Scientist: A lone aspartate is the only acidic residue in this site, among lysines, asparagines and hydrophobic side chains. The target is a ricin B lectin domain-containing protein from Rhizophagus, or possibly one domain of it.

The target sequence is MYKYFLTLHCLKTTLQNKIKMKFNLFLLLLATLLAVGSSQQQKTYTIRDPKSKLYWAADKTNHIGLQVAGAKWILTTAPGGFTISPSNNPDLYVTYKGNGNLLTLEGNIFQLNQEWIFVPSKASEHAIQLVQHSNQFANIGNNGFIIAGTNQLGWIFEEK

The starting nanobody is EVQLQESGGGLVQAGGSLRLSCAASGSISRYSILGWYRQAPGKQREVVAVIRSNGDTEYVDSVKGRFTISRDNAKNTVYLQMNSLKPEDTAVYYCNVLLGRYGSESEWGKGTLVTVSS

This is the structural model for those sequences.
């Protein structure tokens, strides 16, 4: 089970952690500030494909697709990375269901298949890497649904 | 790699109509998402309408009910029918394709100018 703070996690792995530390330390700092201030608005993000300029949004079947109208997502610290929840249904988490399969929104928490690392790539883009399997990333599938895949696709996070 | 060519832009009075076409150099049936985008002067390019491989469409709120995206896979062409045009629709319009499978292949057209006079 994973009950480490991010700082302890950084001490255990070196080069790969340097890349993920920059963005994840920023998110960790942000999450602790929100926890201290009960009157502060919780920060939310859009997640955008830089090429199509379309956004992650949940559909009625709890799958995630690229849509014109972007949804807002909450990023919450977890021992191995972050959970990703839609702001309008924060008890659901982006969940890995196997290579090539749709990512789903499920209510099970504290599962390794719901923990993600944001790996910097070019410019302001980040790959969304599964903690459970380091070769698995958020990818784009048929009809613009978000699937698990092995390509390190970059995503743009924008605070809204 | 597919090449895209937009056409059908021009000057039109408010309330008028235009039909934009986007001709592709190859098959469009394999792309997950086909779309029309626009860029007004001094603004970022924004999505206008998309059509998915399963035929589903989506529009930005400002054009819903006035614009219709469609595709003709046999002609490798995407269309944007624009009705009830407003001056705020003035922009360069671009088409785009997204492959979607395990890597993105996003090809932009060169754009076609639409000017709507009041």
């Amino acid at each position: 089970m994973y009950k480490y703070f991010l700082t302890l996690h950084c001490l255990k792995t070196t080069l790969q952690n340097k890349i993920k530390m920059k963005f994840n330390l920023f998110l960790l700092l942000l999450a602790t500030l929100l926890a201290v201030g009960s009157s502060q608005q919780q920060k939310t993000y859009t997640i955008r494909d830089p090429k199509s300029k379309l956004y992650w949004a949940a559909d009625k079947t709890n799958h995630i697709g690229l849509q014109v109208a972007g949804a807002k997502w909450i990023l919450t610290t977890a021992p191995g990375g972050f959970t990703i929840s839609p702001s309008n249904n924060p008890d659901l988490y982006v969940t890995y269901k196997g290579n090539g399969n749709l990512l789903t929104l499920e209510g099970n928490i504290f599962q390794l298949n719901q923990e993600w690392i944001f790996v910097p790539s070019k410019a302001s883009e980040h790959a969304i890497q599964l903690v459970q399997h380091s070769n698995q990333f958020a990818n784009i599938g048929n009809n613009g649904f978000i699937i698990a895949g092995t390509n390190q696709l970059g995503w743009i996070f924008e605070e809204k | 790699e597919v090449q895209l060519q937009e056409s059908g832009g021009g000057l039109v009075q408010a309330g008028g109509s235009l039909r934009l076409s986007c001709a592709a150099s190859g098959s469009i049936s394999r792309y997950s998402i086909l779309g029309w985008y626009r860029q007004a002067p001094g603004k970022q390019r924004e999505v206008v309408a998309v059509i998915r491989s399963n035929g589903d469409t989506e529009y930005v709120d400002s054009v819903k009910g006035r614009f219709t995206i469609s595709r003709d896979n046999a002609k490798n062409t995407v269309y944007l029918q624009m009705n009830s045009l407003k001056p705020e629709d003035t922009a360069v319009y671009y088409c785009n394709v997204l492959l979607g499978r395990y890597g993105s292949e996003s090809e932009w057209g060169k754009g076609t100018l639409v000017t709507v006079s009041s």

Colleague: Every structure and change in binding here is computed, with nothing measured in the lab. Numbering runs sequentially along each chain, without an antibody scheme.

Scientist: What do R52D in CDR2, with G103N and S106E in CDR3, do to complex formation?

Colleague: It is predicted to be strongly disfavoured. The binder's Arg52 hydrogen-bonds to the backbones of target Leu66 and Asn143, while the other positions make no steady contact. Aspartate cannot donate those bonds, a plausible cause, but the mutant has no reliable pose to confirm it.

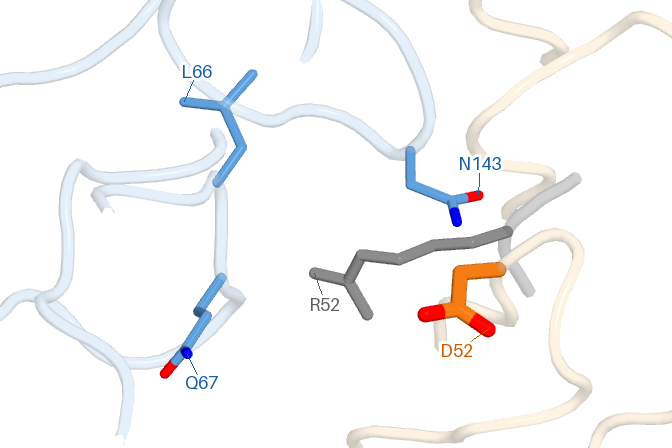
R52D is shown near target Leu66, Gln67 and Asn143, with the old side chain gray, the new one orange and target residues blue. Throughout, dashed lines are the polar contacts of just the one model drawn; a bond that most other predictions lack is treated as absent in the text.

Scientist: Which way do I33S in CDR1, N54Y in CDR2 and L98H in CDR3 shift affinity?

Colleague: Downward, by prediction, and the pose becomes uncertain. In the baseline, Ile33 rests against target Leu54 and Gly144, Leu98 meets target Ile140, and Asn54 has no steady partner. Lost hydrophobic packing may be responsible, though no mutation is isolated.

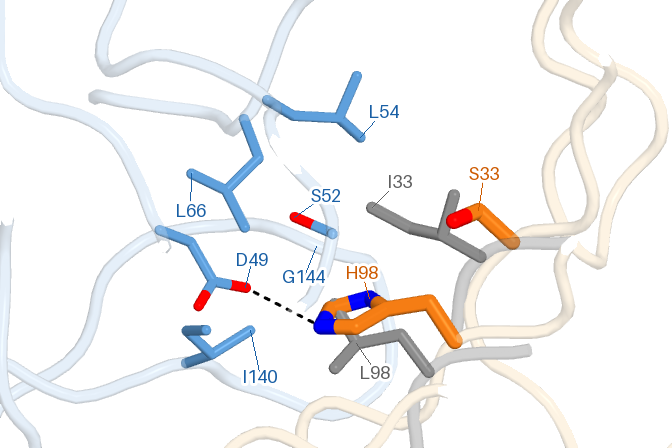
L98H and I33S are shown with target Asp49, Leu54 and Ile140.

Scientist: With L98R alone, would binding get stronger?

Colleague: Yes, it is predicted to, and this becomes the baseline. Arginine gives up leucine's contact with target Ile140 but forms a salt bridge with Asp49 and lies against Lys51 and Ser52. Reaching the site's one acid probably explains the gain. Elsewhere, target Asn143 now packs against binder Arg52 instead of Ser32.

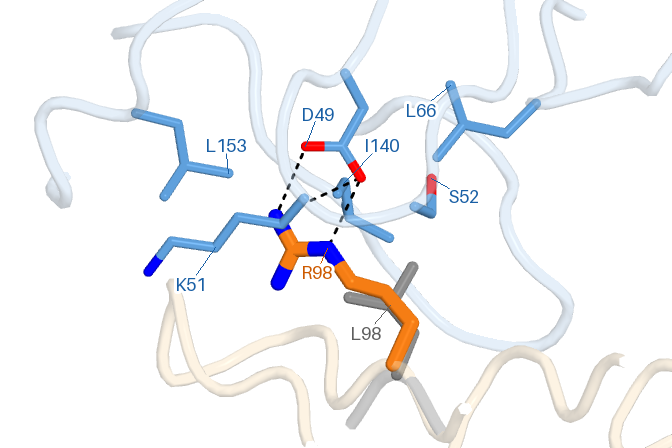
L98R is shown with target Asp49, Lys51, Ser52 and Ile140.

Scientist: How does the complex fare with R101G and S104D in CDR3?

Colleague: Its formation is predicted to be favoured, so both carry forward. Gly101 keeps arginine's backbone-to-backbone hydrogen bond with target Ile140. Asp104 keeps serine's backbone bond to target Lys51, replaces the side-chain hydrogen bond with a salt bridge, and packs against Lys51 and Leu153. That may outweigh binder Ser106 losing its bond to Lys51 and Arg98 sitting near that like charge, though the mutations share the credit.

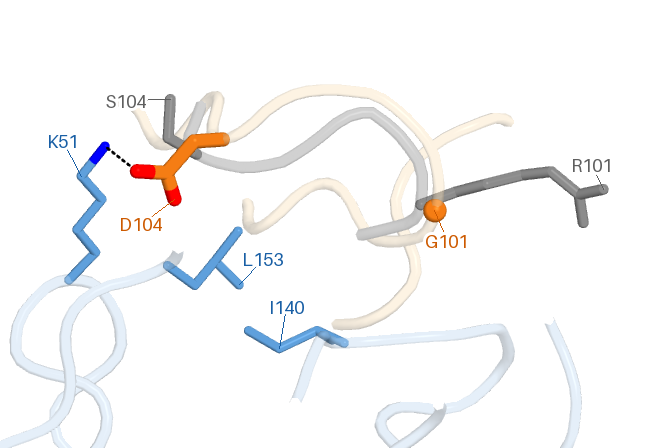
R101G and S104D are shown with target Lys51, Ile140 and Leu153.

Scientist: Where does affinity go with S32D in CDR1 and N54G?

Colleague: It likely drops sharply, and no dependable pose emerges. In this baseline, Ser32 hydrogen-bonds to the backbone of target Gly141, and Asn54 packs against target Asn143 and bonds to it through its backbone. Losing serine's hydroxyl or asparagine's packing could each matter.

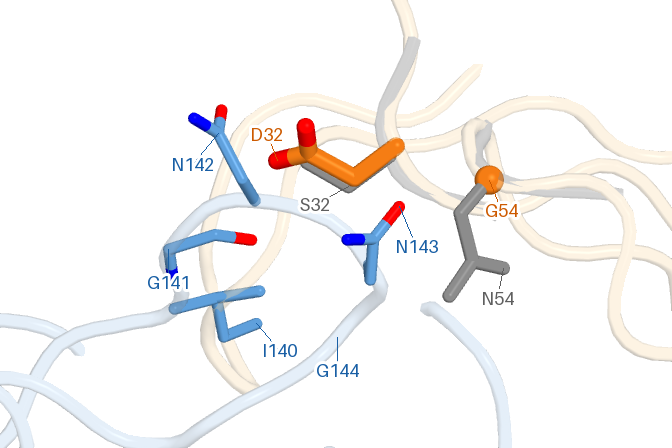
S32D and N54G, laid onto the baseline pose, are shown beside target Ile140 through Gly144.

Scientist: Would R52K, with G100V and D104L in CDR3, strengthen binding?

Colleague: No, it is predicted to weaken greatly, leaving the pose unresolved. Lysine keeps Arg52's charge but lacks the broad guanidinium group suited to bonding with target Leu66 and Asn143. Valine adds bulk where Gly100 grazes target Ile140 and Gly141, and leucine cannot form the salt bridge with Lys51. Any could contribute.

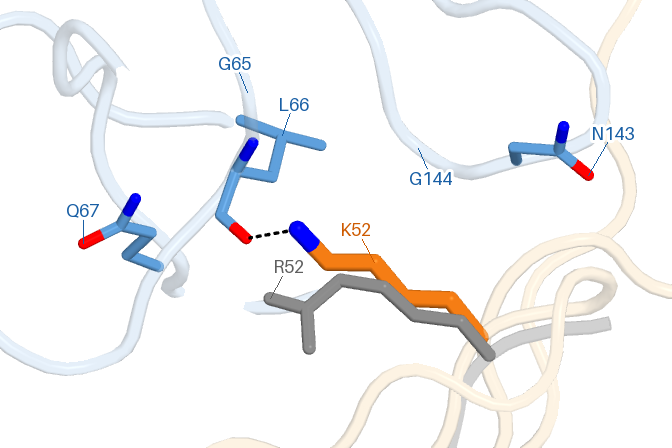
R52K is shown with target Leu66, Gln67 and Asn143.

Scientist: What about S53N, D56S and E58D, all in CDR2?

Colleague: Complex formation is predicted to be favoured, and all three join the baseline. Asn53 holds target Asn143 through its own backbone, replacing serine's side-chain bonds. Position 56 has no steady contact either way. The shorter Asp58 loses target Gln67 but still packs against Val68 and hydrogen-bonds to its backbone. These contacts don't explain the improvement.

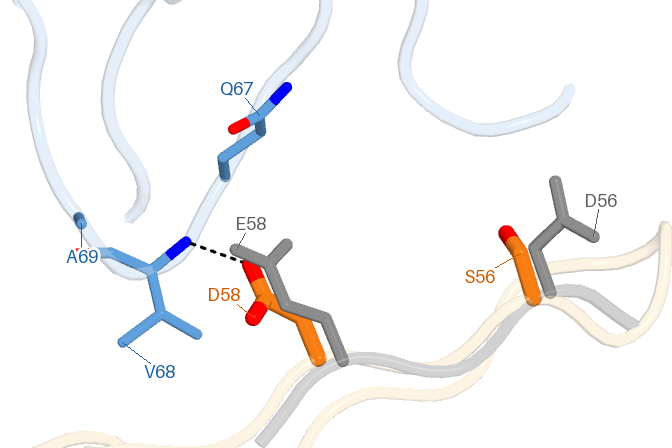
E58D and D56S are shown with target Gln67, Val68 and Ala69.

Scientist: In which direction does N53I move affinity?

Colleague: Neither; it is likely about unchanged, and Asn53 stays. Isoleucine makes the same backbone hydrogen bond to target Asn143, which may be why such different side chains are interchangeable.

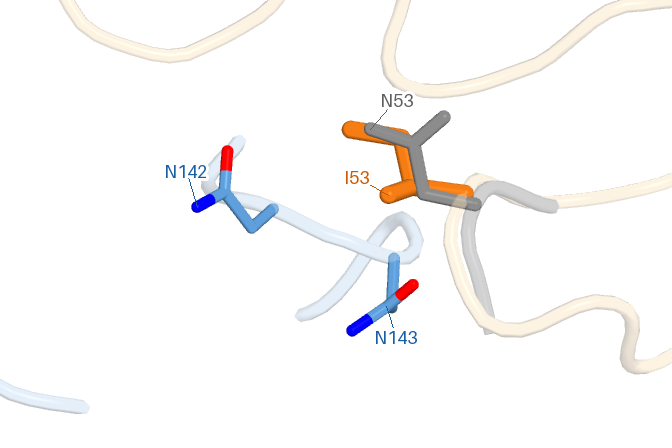
N53I is shown with target Asn142 and Asn143.

Scientist: If the binder carried V50T in CDR2, would it bind more tightly?

Colleague: No, the prediction is weaker binding. Threonine still touches target Leu54, and binder Arg52 even regains a bond to the Asn143 backbone. The likely cost is a polar hydroxyl against leucine, where valine offers a methyl.

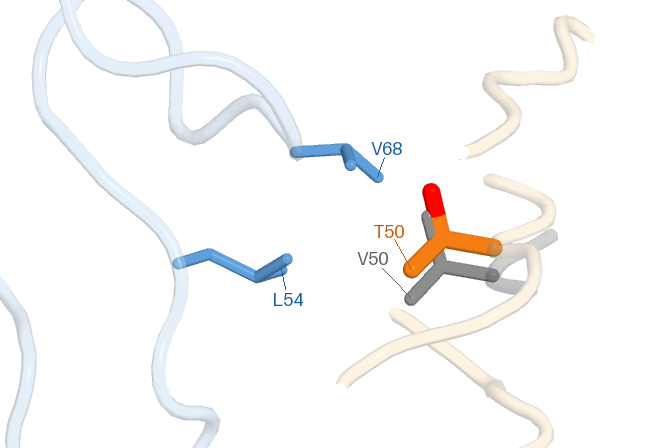
V50T is shown with target Leu54 and Val68.

Scientist: How does Y59Q, also in CDR2, affect complex formation?

Colleague: It is predicted to leave it essentially unaffected, so the baseline stands. Both side chains only brush target Val68, suggesting the aromatic ring contributes little.

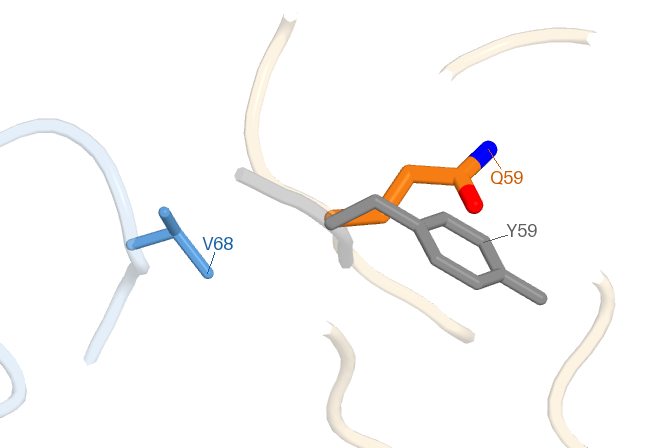
Y59Q is shown with target Val68.

Scientist: Does D58T send affinity up or down?

Colleague: Steeply down, in the prediction, with no trustworthy pose. Asp58 hydrogen-bonds to the backbone of target Val68, as glutamate does at this position. A carboxylate probably accepts that bond in a way the neutral, branched threonine cannot match.

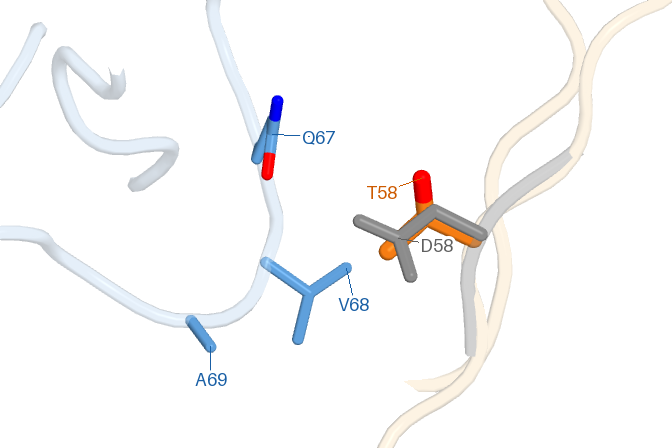
D58T, laid onto the baseline pose, is shown with target Gln67, Val68 and Ala69.

Scientist: Would R52S make binding stronger?

Colleague: No, it is expected to be much weaker. Serine still touches target Asn143, but the hydrogen bond to the Leu66 backbone disappears, presumably beyond its reach. This isolates Arg52's importance, and fits the earlier mutants with aspartate or lysine there.

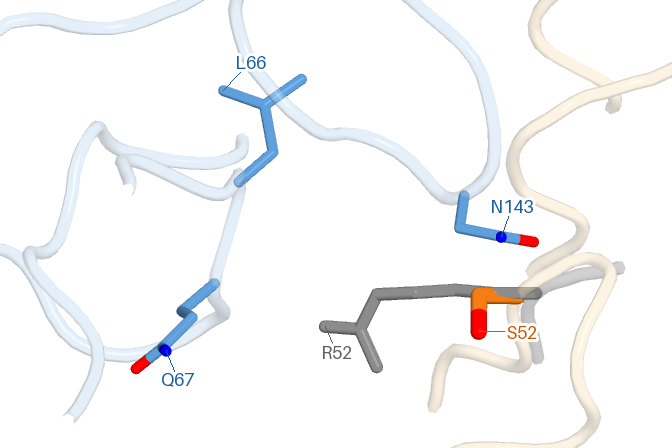
R52S is shown with target Leu66, Gln67 and Asn143.

Scientist: What happens to the complex with S32T and D58V?

Colleague: Its formation is predicted to be heavily disfavoured, and the binder finds no convincing placement. Threonine keeps a hydroxyl that might bond to target Gly141, but valine's side chain cannot hydrogen-bond to Val68. Given D58T, losing Asp58 may be enough.

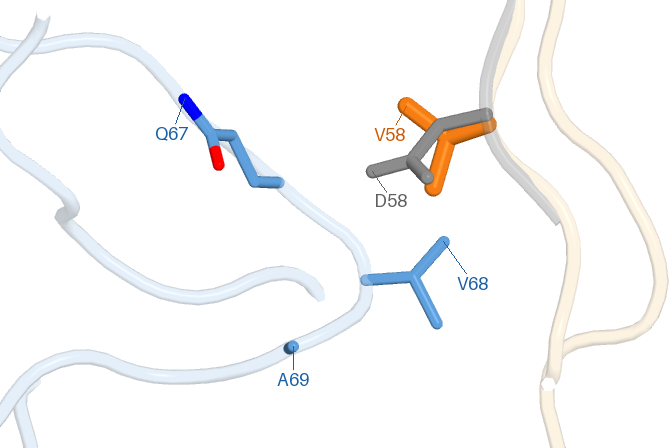
D58V, laid onto the baseline pose, is shown with target Gln67, Val68 and Ala69.

Scientist: How does affinity respond to N54S, with N96T and S106E in CDR3?

Colleague: It likely falls a long way. Ser54 keeps the backbone bond to target Asn143 but loses the packing, Thr96 loses a faint touch on target Lys51, and framework Tyr37 loses target Lys53. Yet Glu106 stays against Lys51 and adds a bond to the target's Ser52 backbone, while Gly101 gains one to target Asn151. This mixed exchange doesn't readily explain so large a drop.

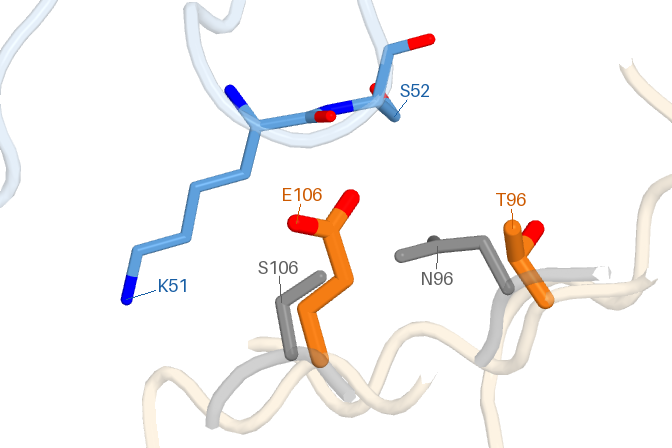
S106E and N96T are shown with target Lys51 and Ser52.

Scientist: Would the binder hold on better with S32E, N54S and R98P?

Colleague: No, far worse by prediction, and the pose shifts. Glu32 leaves target Gly141 for Asn142 and Asn143, and Ser54 again loses its packing. Pro98 makes no steady contact, forfeiting the Asp49 salt bridge. Binder Val50 picks up target Val68, but Ile33 loses Leu66, and Gly101 and Asp104 lose their backbone bonds. Proline may distort CDR3, although its effect isn't isolated.

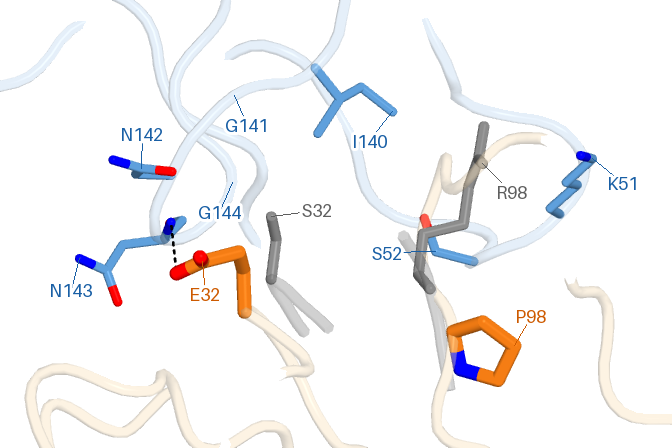
R98P and S32E are shown with target Lys51, Ser52 and Ile140 through Gly144.

Scientist: And complex formation with S32D, I33L and D58W?

Colleague: It is predicted to be strongly disfavoured, without a credible pose. Aspartate removes the hydroxyl at target Gly141, leucine reshapes the side chain fitted against target Leu54, Leu66 and Gly144, and bulky tryptophan replaces the carboxylate at Val68. The blame can't be divided.

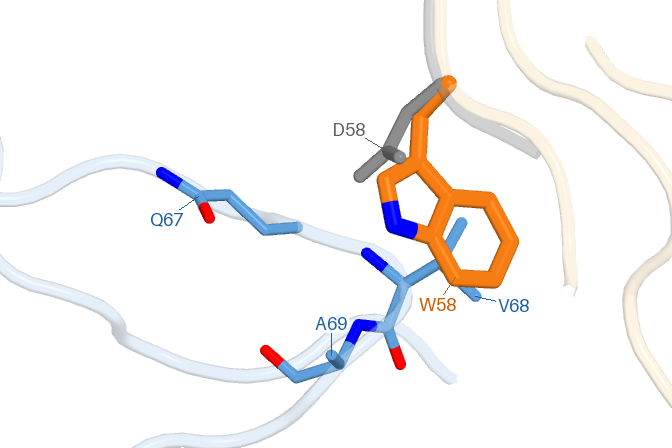
D58W, laid onto the baseline pose, is shown with target Gln67, Val68 and Ala69.

Scientist: Which design is best overall?

Colleague: The one carrying S53N, D56S, E58D, L98R, R101G and S104D. Its predicted binding is far better than the starting nanobody's, with a confidently modelled interface.

Its sequence is EVQLQESGGGLVQAGGSLRLSCAASGSISRYSILGWYRQAPGKQREVVAVIRNNGSTDYVDSVKGRFTISRDNAKNTVYLQMNSLKPEDTAVYYCNVRLGGYGDESEWGKGTLVTVSS

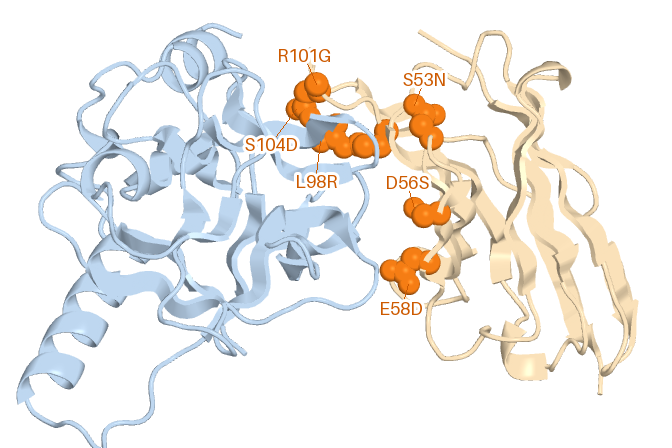
The final complex is shown with the target pale blue, the binder pale orange and the mutated side chains as orange spheres.

Scientist: So what does this target want from a binder?

Colleague: The predictions favour complementary charges in CDR3: Arg98 for target Asp49 and, less certainly, Asp104 for target Lys51. In CDR2 they favour the long donor Arg52 reaching the target's Leu66 backbone, and a carboxylate at 58 for the Val68 backbone. Hydrophobic Ile33, Val47 and Val50 cover target Leu54, while Tyr37 bonds to target Ser52. Ser32 and Asn54 look worth keeping beside target Gly141 and Asn143, though neither is changed alone. Positions 53 and 59 tolerate the swaps tried. The predictions argue against shortening Arg52, putting a neutral residue at 58, or making position 50 polar.